Side-chain swaps in a minibinder for a Paenibacillus DNA-entry nuclease

The target, a DNA-entry nuclease from an unclassified Paenibacillus, or possibly one domain of it: MPAVEEAPIEYDKWGRMKYHPDYHFNHKKPYSLKECAYIVQNYRRGDVKNLAFLVGRTEHCLRSKVDYFRKTGKFDQLMKMDIGDWEPIEYEIS

The starting design, a 92-residue minibinder: SKDLSPETLEKVEQYAARLKRLVKRAQRHQPASEEVNIIQVPLGHLIRKLKKRRRKAGRAQRRILSKLLRSAQRQDRIINRIARRVARAEAQ

This is the structural model for those sequences.
């Protein structure tokens, strides 16, 4: 299999992976309410890297999104939201 | 029965294919341990999800999910072997 179009993996100064199309497959796609709740409910300082790859978004975007939820008072609502069995693998675009 | 919708199944298939591509890249490019870990974790998650969904699926979809599960498990064995090799090299 040819590797002619493989993009290099690059990191920023904090060691976070920059946008890469094979890893961040939801980059710039809108967030659904269930995805936001999933992110908040699984957000932990040590696990953000893994959560980022699970949802297909950069770690930078996830940290920024969570900071936004905290500043706007949405974090607690999202933390308490019942999202059933929802998982990022089943992400649905509305 | 709790079959996945055709749209969701396609997304699961695309996700599985993406992880397989990342494992193949790791075989070719001798990755750092962080690059291996970022494949291992989502692949483990995929495997657990496929097992759960397979138990809930009807006969036809169960066969499809079983094929995906076997492929994901093969990729998991490959990436774990790479992880052990990388860990040994870093211990030197």
């Amino acid at each position: 299999m040819p590797a002619v179009e493989e993009a290099p993996i690059e990191y920023d100064k904090w060691g976070r992976m920059k946008y890469h199309p094979d890893y961040h497959f939801n980059h710039k796609k809108p967030y659904s309410l269930k995805e936001c709740a999933y992110i908040v409910q699984n957000y932990r300082r040590g696990d953000v890297k893994n959560l980022a790859f699970l949802v297909g978004r950069t770690e930078h975007c996830l940290r920024s999104k969570v900071d936004y939820f905290r500043k706007t008072g949405k974090f607690d609502q999202l933390m308490k939201m019942d999202i059933g069995d929802w998982e990022p693998i089943e992400y649905e675009i509305s | 029965s709790k079959d996945l919708s055709p749209e969701t199944l396609e997304k699961v298939e695309q996700y599985a294919a993406r992880l397989k591509r990342l494992v193949k890249r790791a075989q070719r490019h001798q990755p750092a341990s962080e690059e291996v870990n970022i494949i291992q974790v989502p692949l483990g998650h995929l495997i657990r999800k496929l097992k759960k969904r397979r138990r809930k699926a009807g006969r036809a979809q169960r066969r499809i999910l079983s094929k995906l599960l076997r492929s994901a498990q093969r990729q998991d064995r490959i990436i774990n072997r790479i992880a052990r090799r990388v860990a040994r090299a870093e211990a030197q």

The site is mostly loops, along with a helical patch that includes the target's Lys49, Asn50, Phe53 and Leu54. The loops offer acidic residues such as Glu6, Asp22 and Glu90, and nonpolar surfaces such as Ile9, Tyr23, Phe25 and Ile89. The binder meets them with helices 1 and 2. Every binding outcome here is computed from predicted structures, and nothing is measured. Each swap is made in the binder and compared with the running best, initially the starting design.

1. Problem: Would the p.Arg18Lys variant, in helix 1, outcompete the running best for the target? Solution: No, it is predicted to lose. Arg18 rests against the target's Phe25, whereas the lysine variant has no reliable placement. Lysine keeps the charge but lacks arginine's flat guanidinium group, so charge alone seems insufficient.

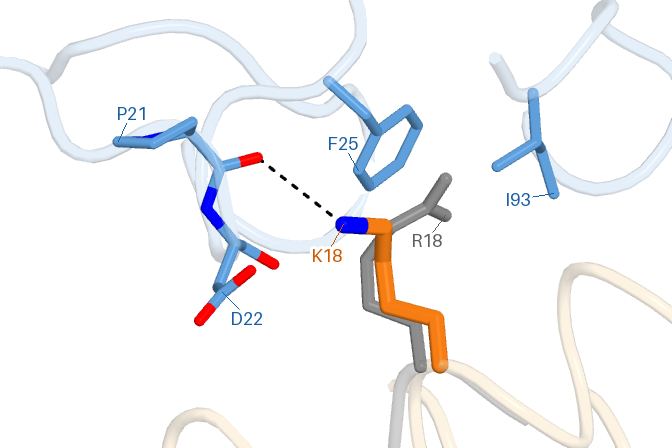
The p.Arg18Lys swap near the target's Asp22 and Phe25, with the old side chain gray, the new one orange and target residues blue. Here and below, any dashes link polar atoms that lie close in one sampled model; the text goes by what most predictions agree on, which may be fewer bonds.

2. Problem: Briefly, what does p.Arg18Phe do to predicted binding? Solution: It impairs it. A ring could in principle replace arginine against the target's Phe25, but no convincing complex emerges. A flat group without arginine's reach and polarity is apparently not enough either.

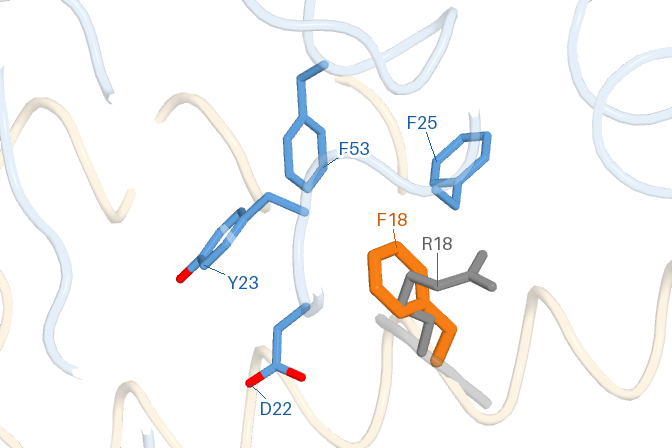
The p.Arg18Phe swap with the target's Asp22, Tyr23 and Phe25.

3. Problem: Is complex formation favoured or disfavoured by p.Lys49Phe, in helix 2? Solution: Neither; predicted formation is about the same. The binder's Lys49 lies against the target's Glu87 and Ile89, while phenylalanine meets Ile89 and Ile93. Helix 1 gains contacts with the target's Ile93 and Ser94, but losses include the salt bridge from the binder's Lys56 to the target's Asp85. These changes may cancel.

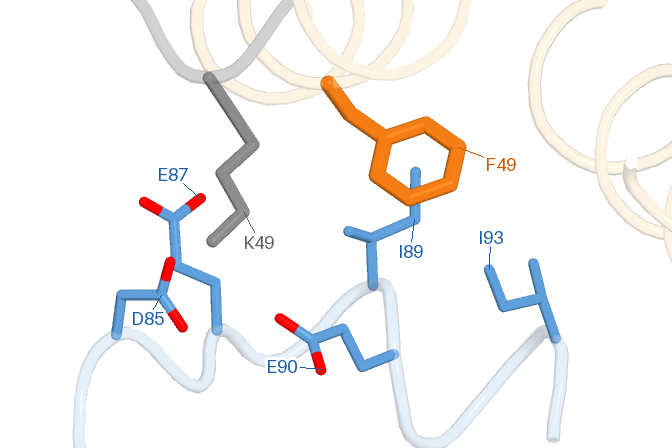
The p.Lys49Phe swap with the target's Glu87, Ile89 and Ile93.

4. Problem: Is the p.Arg53Gln variant, in helix 2, expected to bind worse? Solution: No, about equally. The binder's Arg53 forms a salt bridge with the target's Glu90, and neutral glutamine finds no lasting partner. The bridge probably adds little, as is common for charge pairs exposed to water.

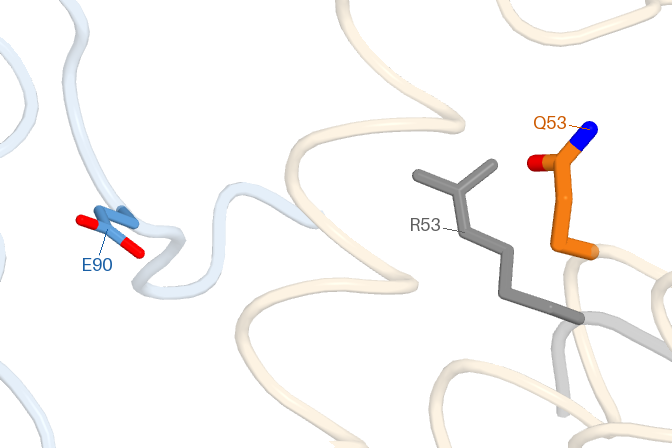
The p.Arg53Gln swap with the target's Glu90.

5. Problem: Would the p.Lys49Tyr variant outcompete the running best? Solution: Plausibly not; the predictions look evenly matched. Like phenylalanine, tyrosine gives up the target's Glu87, keeps Ile89 and adds Ile93, with similar gains and losses elsewhere. Its hydroxyl brings no evident benefit.

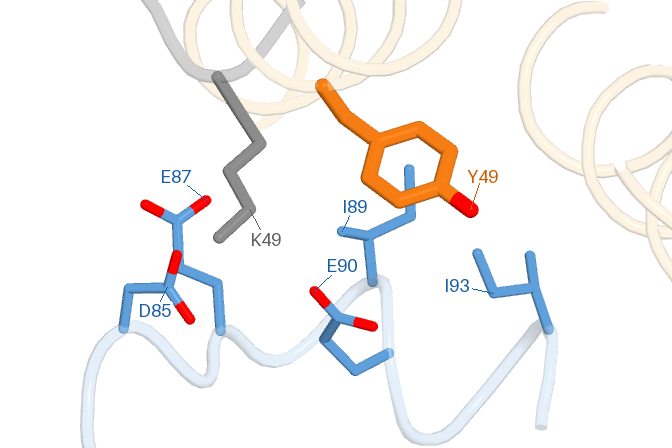
The p.Lys49Tyr swap with the target's Glu87, Ile89 and Ile93.

6. Problem: Briefly, how does p.Arg18Ser affect modelled binding? Solution: It impairs it. Serine is probably too short to cover the target's Phe25 as arginine does, and the binder's position becomes uncertain. A small polar group is no substitute here.

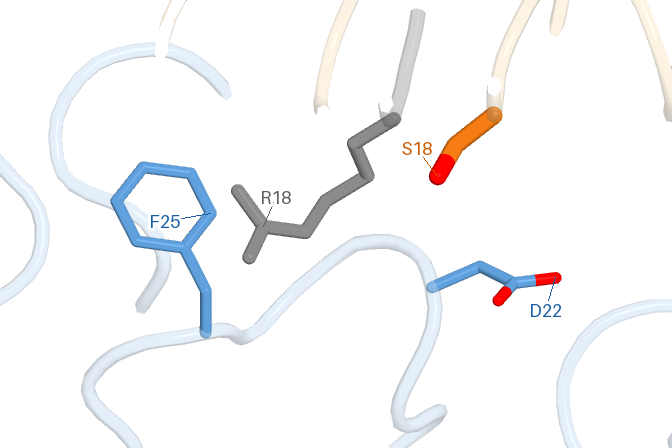
The p.Arg18Ser swap with the target's Asp22 and Phe25.

7. Problem: Is complex formation favoured or disfavoured by p.Glu35Asp, in helix 2? Solution: Neither, by prediction. Glu35 leans on the target's Ile9, while the shorter aspartate forms a salt bridge with the target's Lys49, which the binder's Ile38 now also touches. Trading nonpolar contact for a charge pair seems to come out even.

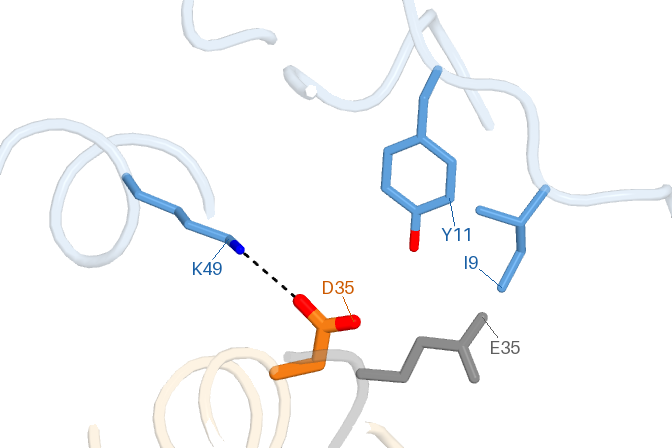
The p.Glu35Asp swap with the target's Ile9, Tyr11 and Lys49.

8. Problem: Is the p.Arg18Glu variant expected to bind worse? Solution: Yes, worse. Arginine's contact with the target's Phe25 gives way to an unresolved arrangement. A negative charge near the target's Asp22 may hurt, but positive and neutral replacements also lose, so the missing arginine is the simpler explanation.

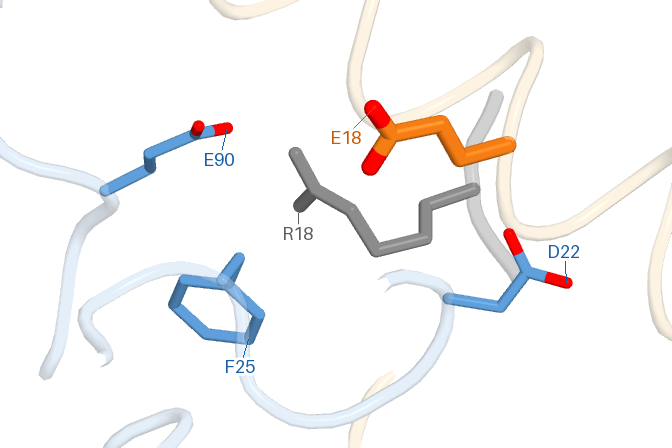
The p.Arg18Glu swap with the target's Asp22, Phe25 and Glu90.

9. Problem: Would the p.Arg53His variant outcompete the running best? Solution: Plausibly not; they are predicted to be on a par. Histidine drops the salt bridge to the target's Glu90 and makes no stable contact, while the binder's Asn37 gains a hydrogen bond to the target's Asn50. As with glutamine, the bridge looks dispensable.

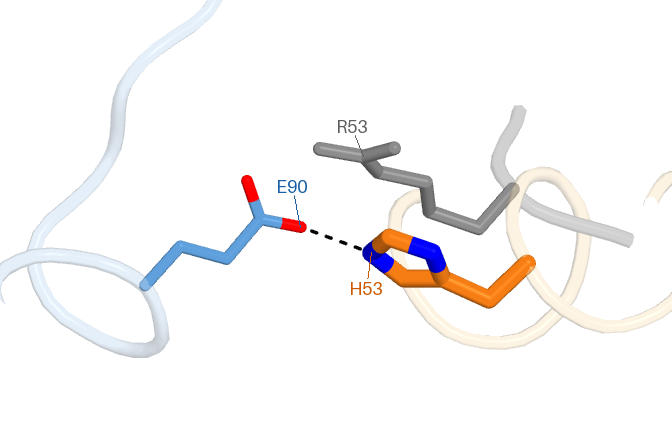
The p.Arg53His swap with the target's Glu90.

10. Problem: Briefly, what does p.Arg18Leu mean for predicted binding? Solution: It impairs it. Leucine offers a nonpolar surface for the target's Phe25, yet the variant cannot be placed with confidence. Taken together, the swaps here suggest that arginine's length, flat tip and hydrogen-bond donors are needed in combination.

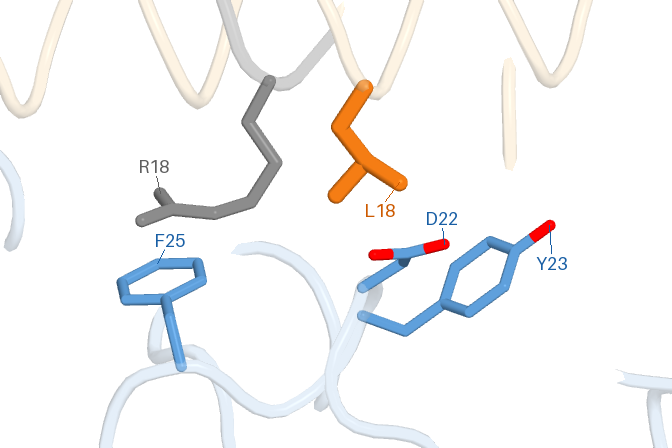
The p.Arg18Leu swap with the target's Asp22, Tyr23 and Phe25.

11. Problem: Is complex formation favoured or disfavoured by p.Arg25Phe, in helix 1? Solution: Disfavoured, in the prediction. The binder's Arg25 hydrogen-bonds to the target's His20 and Ala7 backbone, and lies against Ile9. Phenylalanine's ring cannot make those bonds, which may explain why the variant has no well-defined binding arrangement.

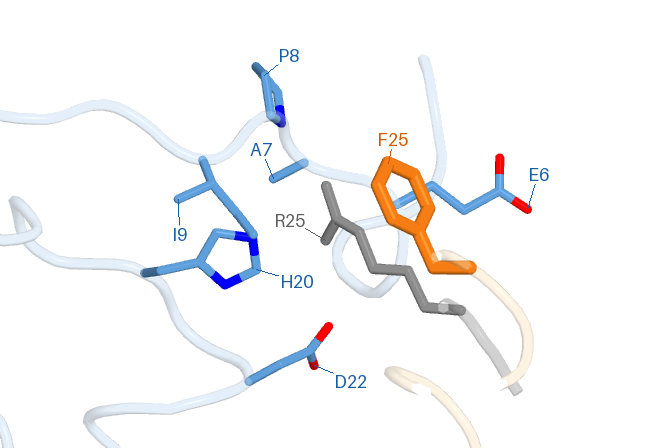
The p.Arg25Phe swap with the target's Ala7, Ile9 and His20.

12. Problem: Is the p.Ile38Gly variant, in helix 2, expected to bind worse? Solution: No, far better, and it becomes the running best. Ile38 presses on the target's Tyr23, whereas glycine only grazes Tyr23 and Phe53. The binder's Glu35 backbone now hydrogen-bonds to Tyr23, its Glu34 reaches Phe53, and its Arg18 bonds to the target's Asp22 backbone. Glycine usually destabilises a helix, but here removing bulk probably lets the surfaces settle closer.

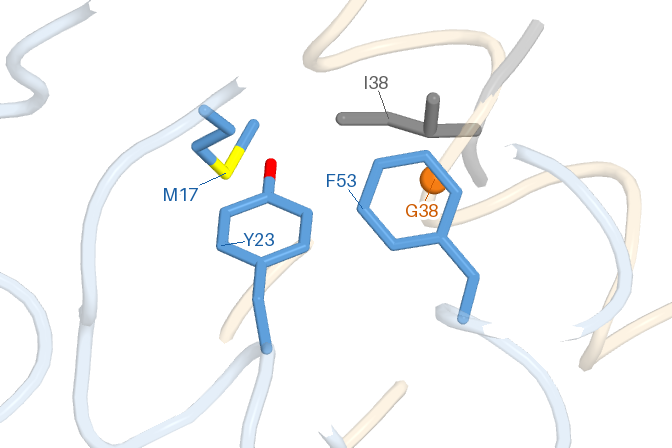
The p.Ile38Gly swap with the target's Met17, Tyr23 and Phe53.

13. Problem: Would adding p.Ala26Pro, in helix 1, let the variant outcompete the running best? Solution: No, it is predicted to lose by a wide margin. Ala26 has no regular target contact, yet with proline no dependable complex appears. Proline lacks a backbone NH and may distort the helix right beside the binder's Arg25.

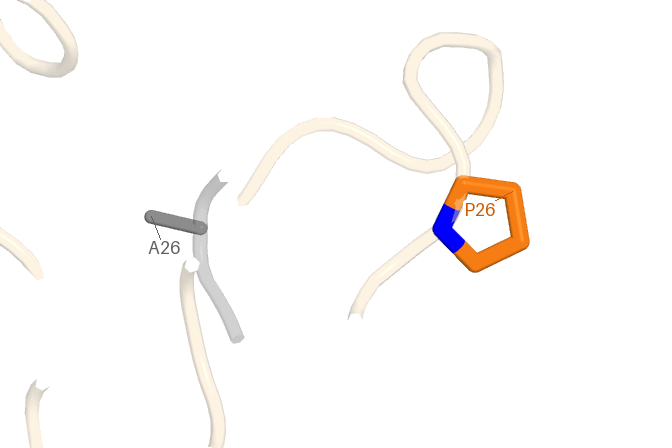
The p.Ala26Pro variant laid onto the earlier design's pose, with no target residue close enough to draw.

14. Problem: Briefly, what does p.Leu50Ala, in helix 2, do to computed binding? Solution: It has essentially no effect. Neither leucine nor alanine at this binder position stays in contact with the target, and alanine suits a helix, so the interface presumably has little to lose.

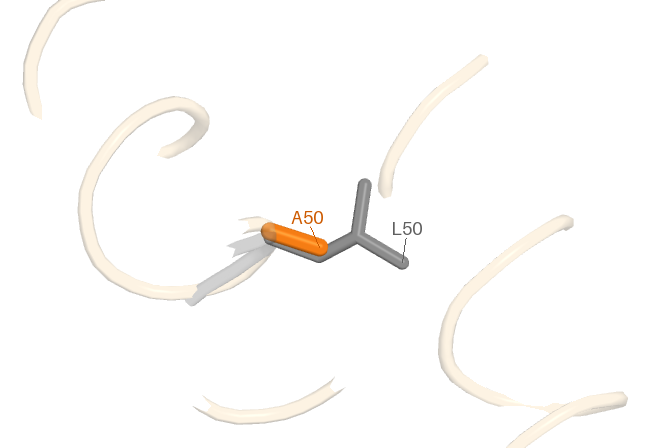
The p.Leu50Ala swap, with no target residue close enough to draw.

15. Problem: Is complex formation favoured or disfavoured by p.Lys11Arg, in helix 1? Solution: Neither; it is predicted to stay much the same. The binder's Lys11 only brushes the target's Ile89 and Glu90, while arginine rests against Glu90. The charge is unchanged, and the fuller contact seems to add little.

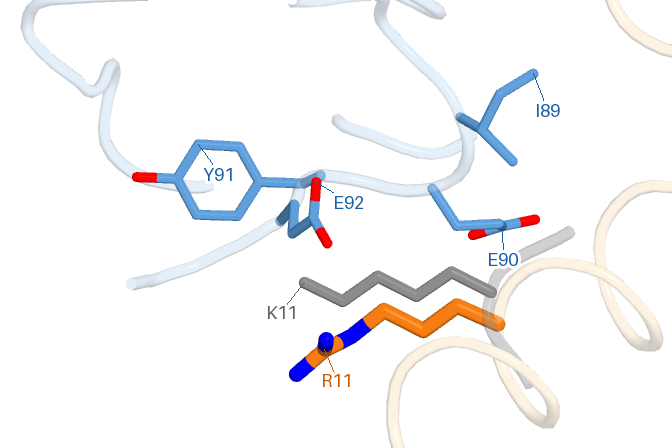
The p.Lys11Arg swap with the target's Ile89 and Glu90.

16. Problem: Is the p.Gly38Val variant expected to bind worse? Solution: Yes, far worse. Valine sits against the target's Tyr23 and Phe53, which glycine hardly meets. However, the binder's Arg18 loses its hold on the target's Asp22, and its Glu34 leaves Phe53. Like isoleucine, branched valine seems to act as a wedge, gaining local contact at its neighbours' expense.

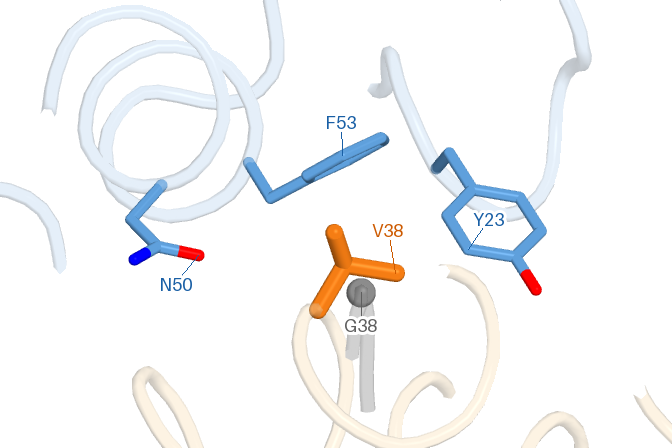
The p.Gly38Val swap with the target's Tyr23, Asn50 and Phe53.

17. Problem: Would the p.Pro42Ala variant, in helix 2, outcompete the running best? Solution: No, it is predicted to fall far behind. Pro42 lies against the target's Phe53, while alanine holds no contact. Hydrogen bonds also vanish from the binder's Arg18 to the target's Asp22 backbone and from its His29 to the target's Glu6. Such distant losses suggest that proline shapes helix 2 and thereby seats the whole binder.

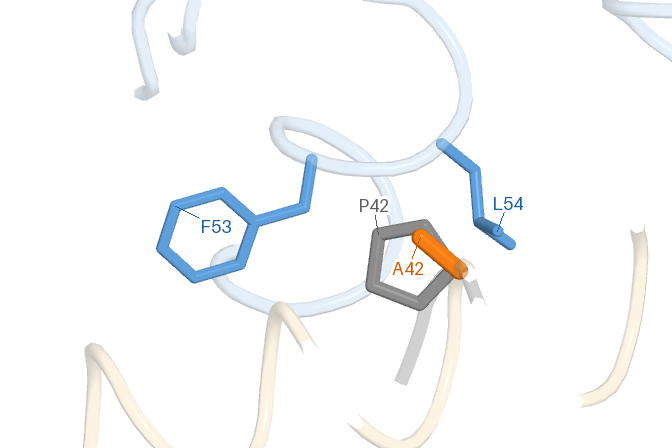
The p.Pro42Ala swap with the target's Phe53 and Leu54.

18. Problem: Briefly, how does p.Tyr15Asp, in helix 1, affect predicted binding? Solution: It improves it, and the variant becomes the running best. Tyr15 touches the target's Phe25 and Ile89 and hydrogen-bonds to the Leu54 backbone; aspartate keeps only Ile89. The binder's Val12 gains the target's Tyr91, while its Pro42 loses Phe53, hinting that proline matters more for shape than for that contact. Removing the ring may make room for Tyr91, though the contacts do not fully explain the gain.

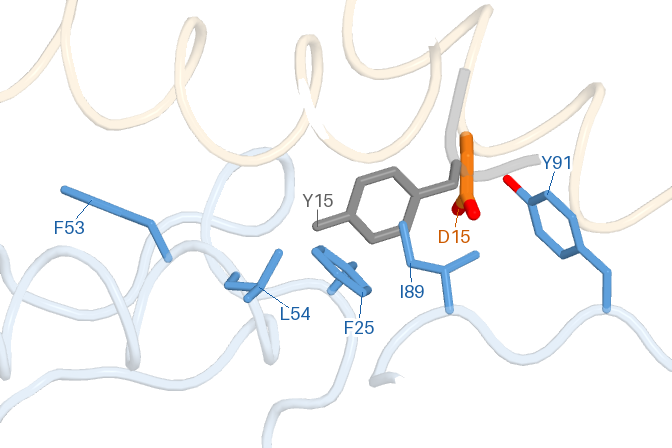
The p.Tyr15Asp swap with the target's Phe25, Leu54, Ile89 and Tyr91.

The overall best design carries p.Ile38Gly and p.Tyr15Asp, has a confidently modelled interface and is predicted to bind far better than the start: SKDLSPETLEKVEQDAARLKRLVKRAQRHQPASEEVNGIQVPLGHLIRKLKKRRRKAGRAQRRILSKLLRSAQRQDRIINRIARRVARAEAQ

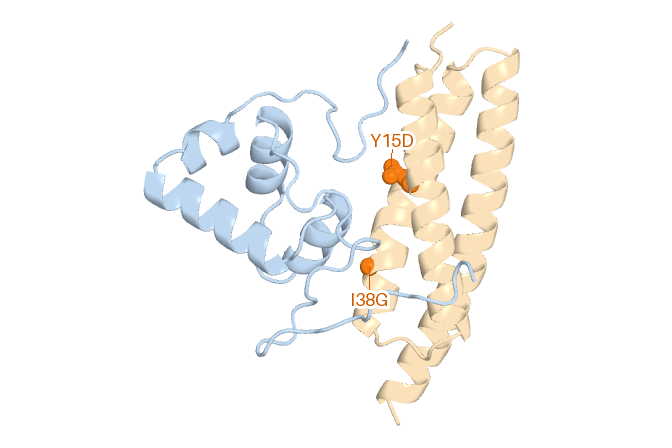
The whole final complex, with the target pale blue, the binder pale orange and the side chains that differ from the start as orange spheres.

What does this target want from a binder? The predictions favour arginine at binder position 18, against the target's Asp22 and Phe25, and at position 25, where it meets the target's Glu6, Ala7 and Ile9 in the final model. They favour glycine at binder position 38, facing the target's Tyr23 and Phe53, and proline at 42. At binder position 15 they prefer aspartate to tyrosine, though whether size or charge is responsible remains open.

In the final model, the target's Tyr91 is surrounded by the binder's Leu4, Thr8, Val12, Lys49 and Arg53, and the binder's N-terminus makes backbone hydrogen bonds with the target's Glu92 and Ser94. No swap tests how much this arrangement contributes. Binder positions 11, 35, 49, 50 and 53 tolerate the swaps tried, all made before p.Tyr15Asp.

The predictions argue against replacing Arg18, even with lysine, and against phenylalanine at binder position 25, proline at 26, branched side chains at 38 and alanine at 42. Overall, they favour leaving room for the target's aromatic rings over simply adding contacts.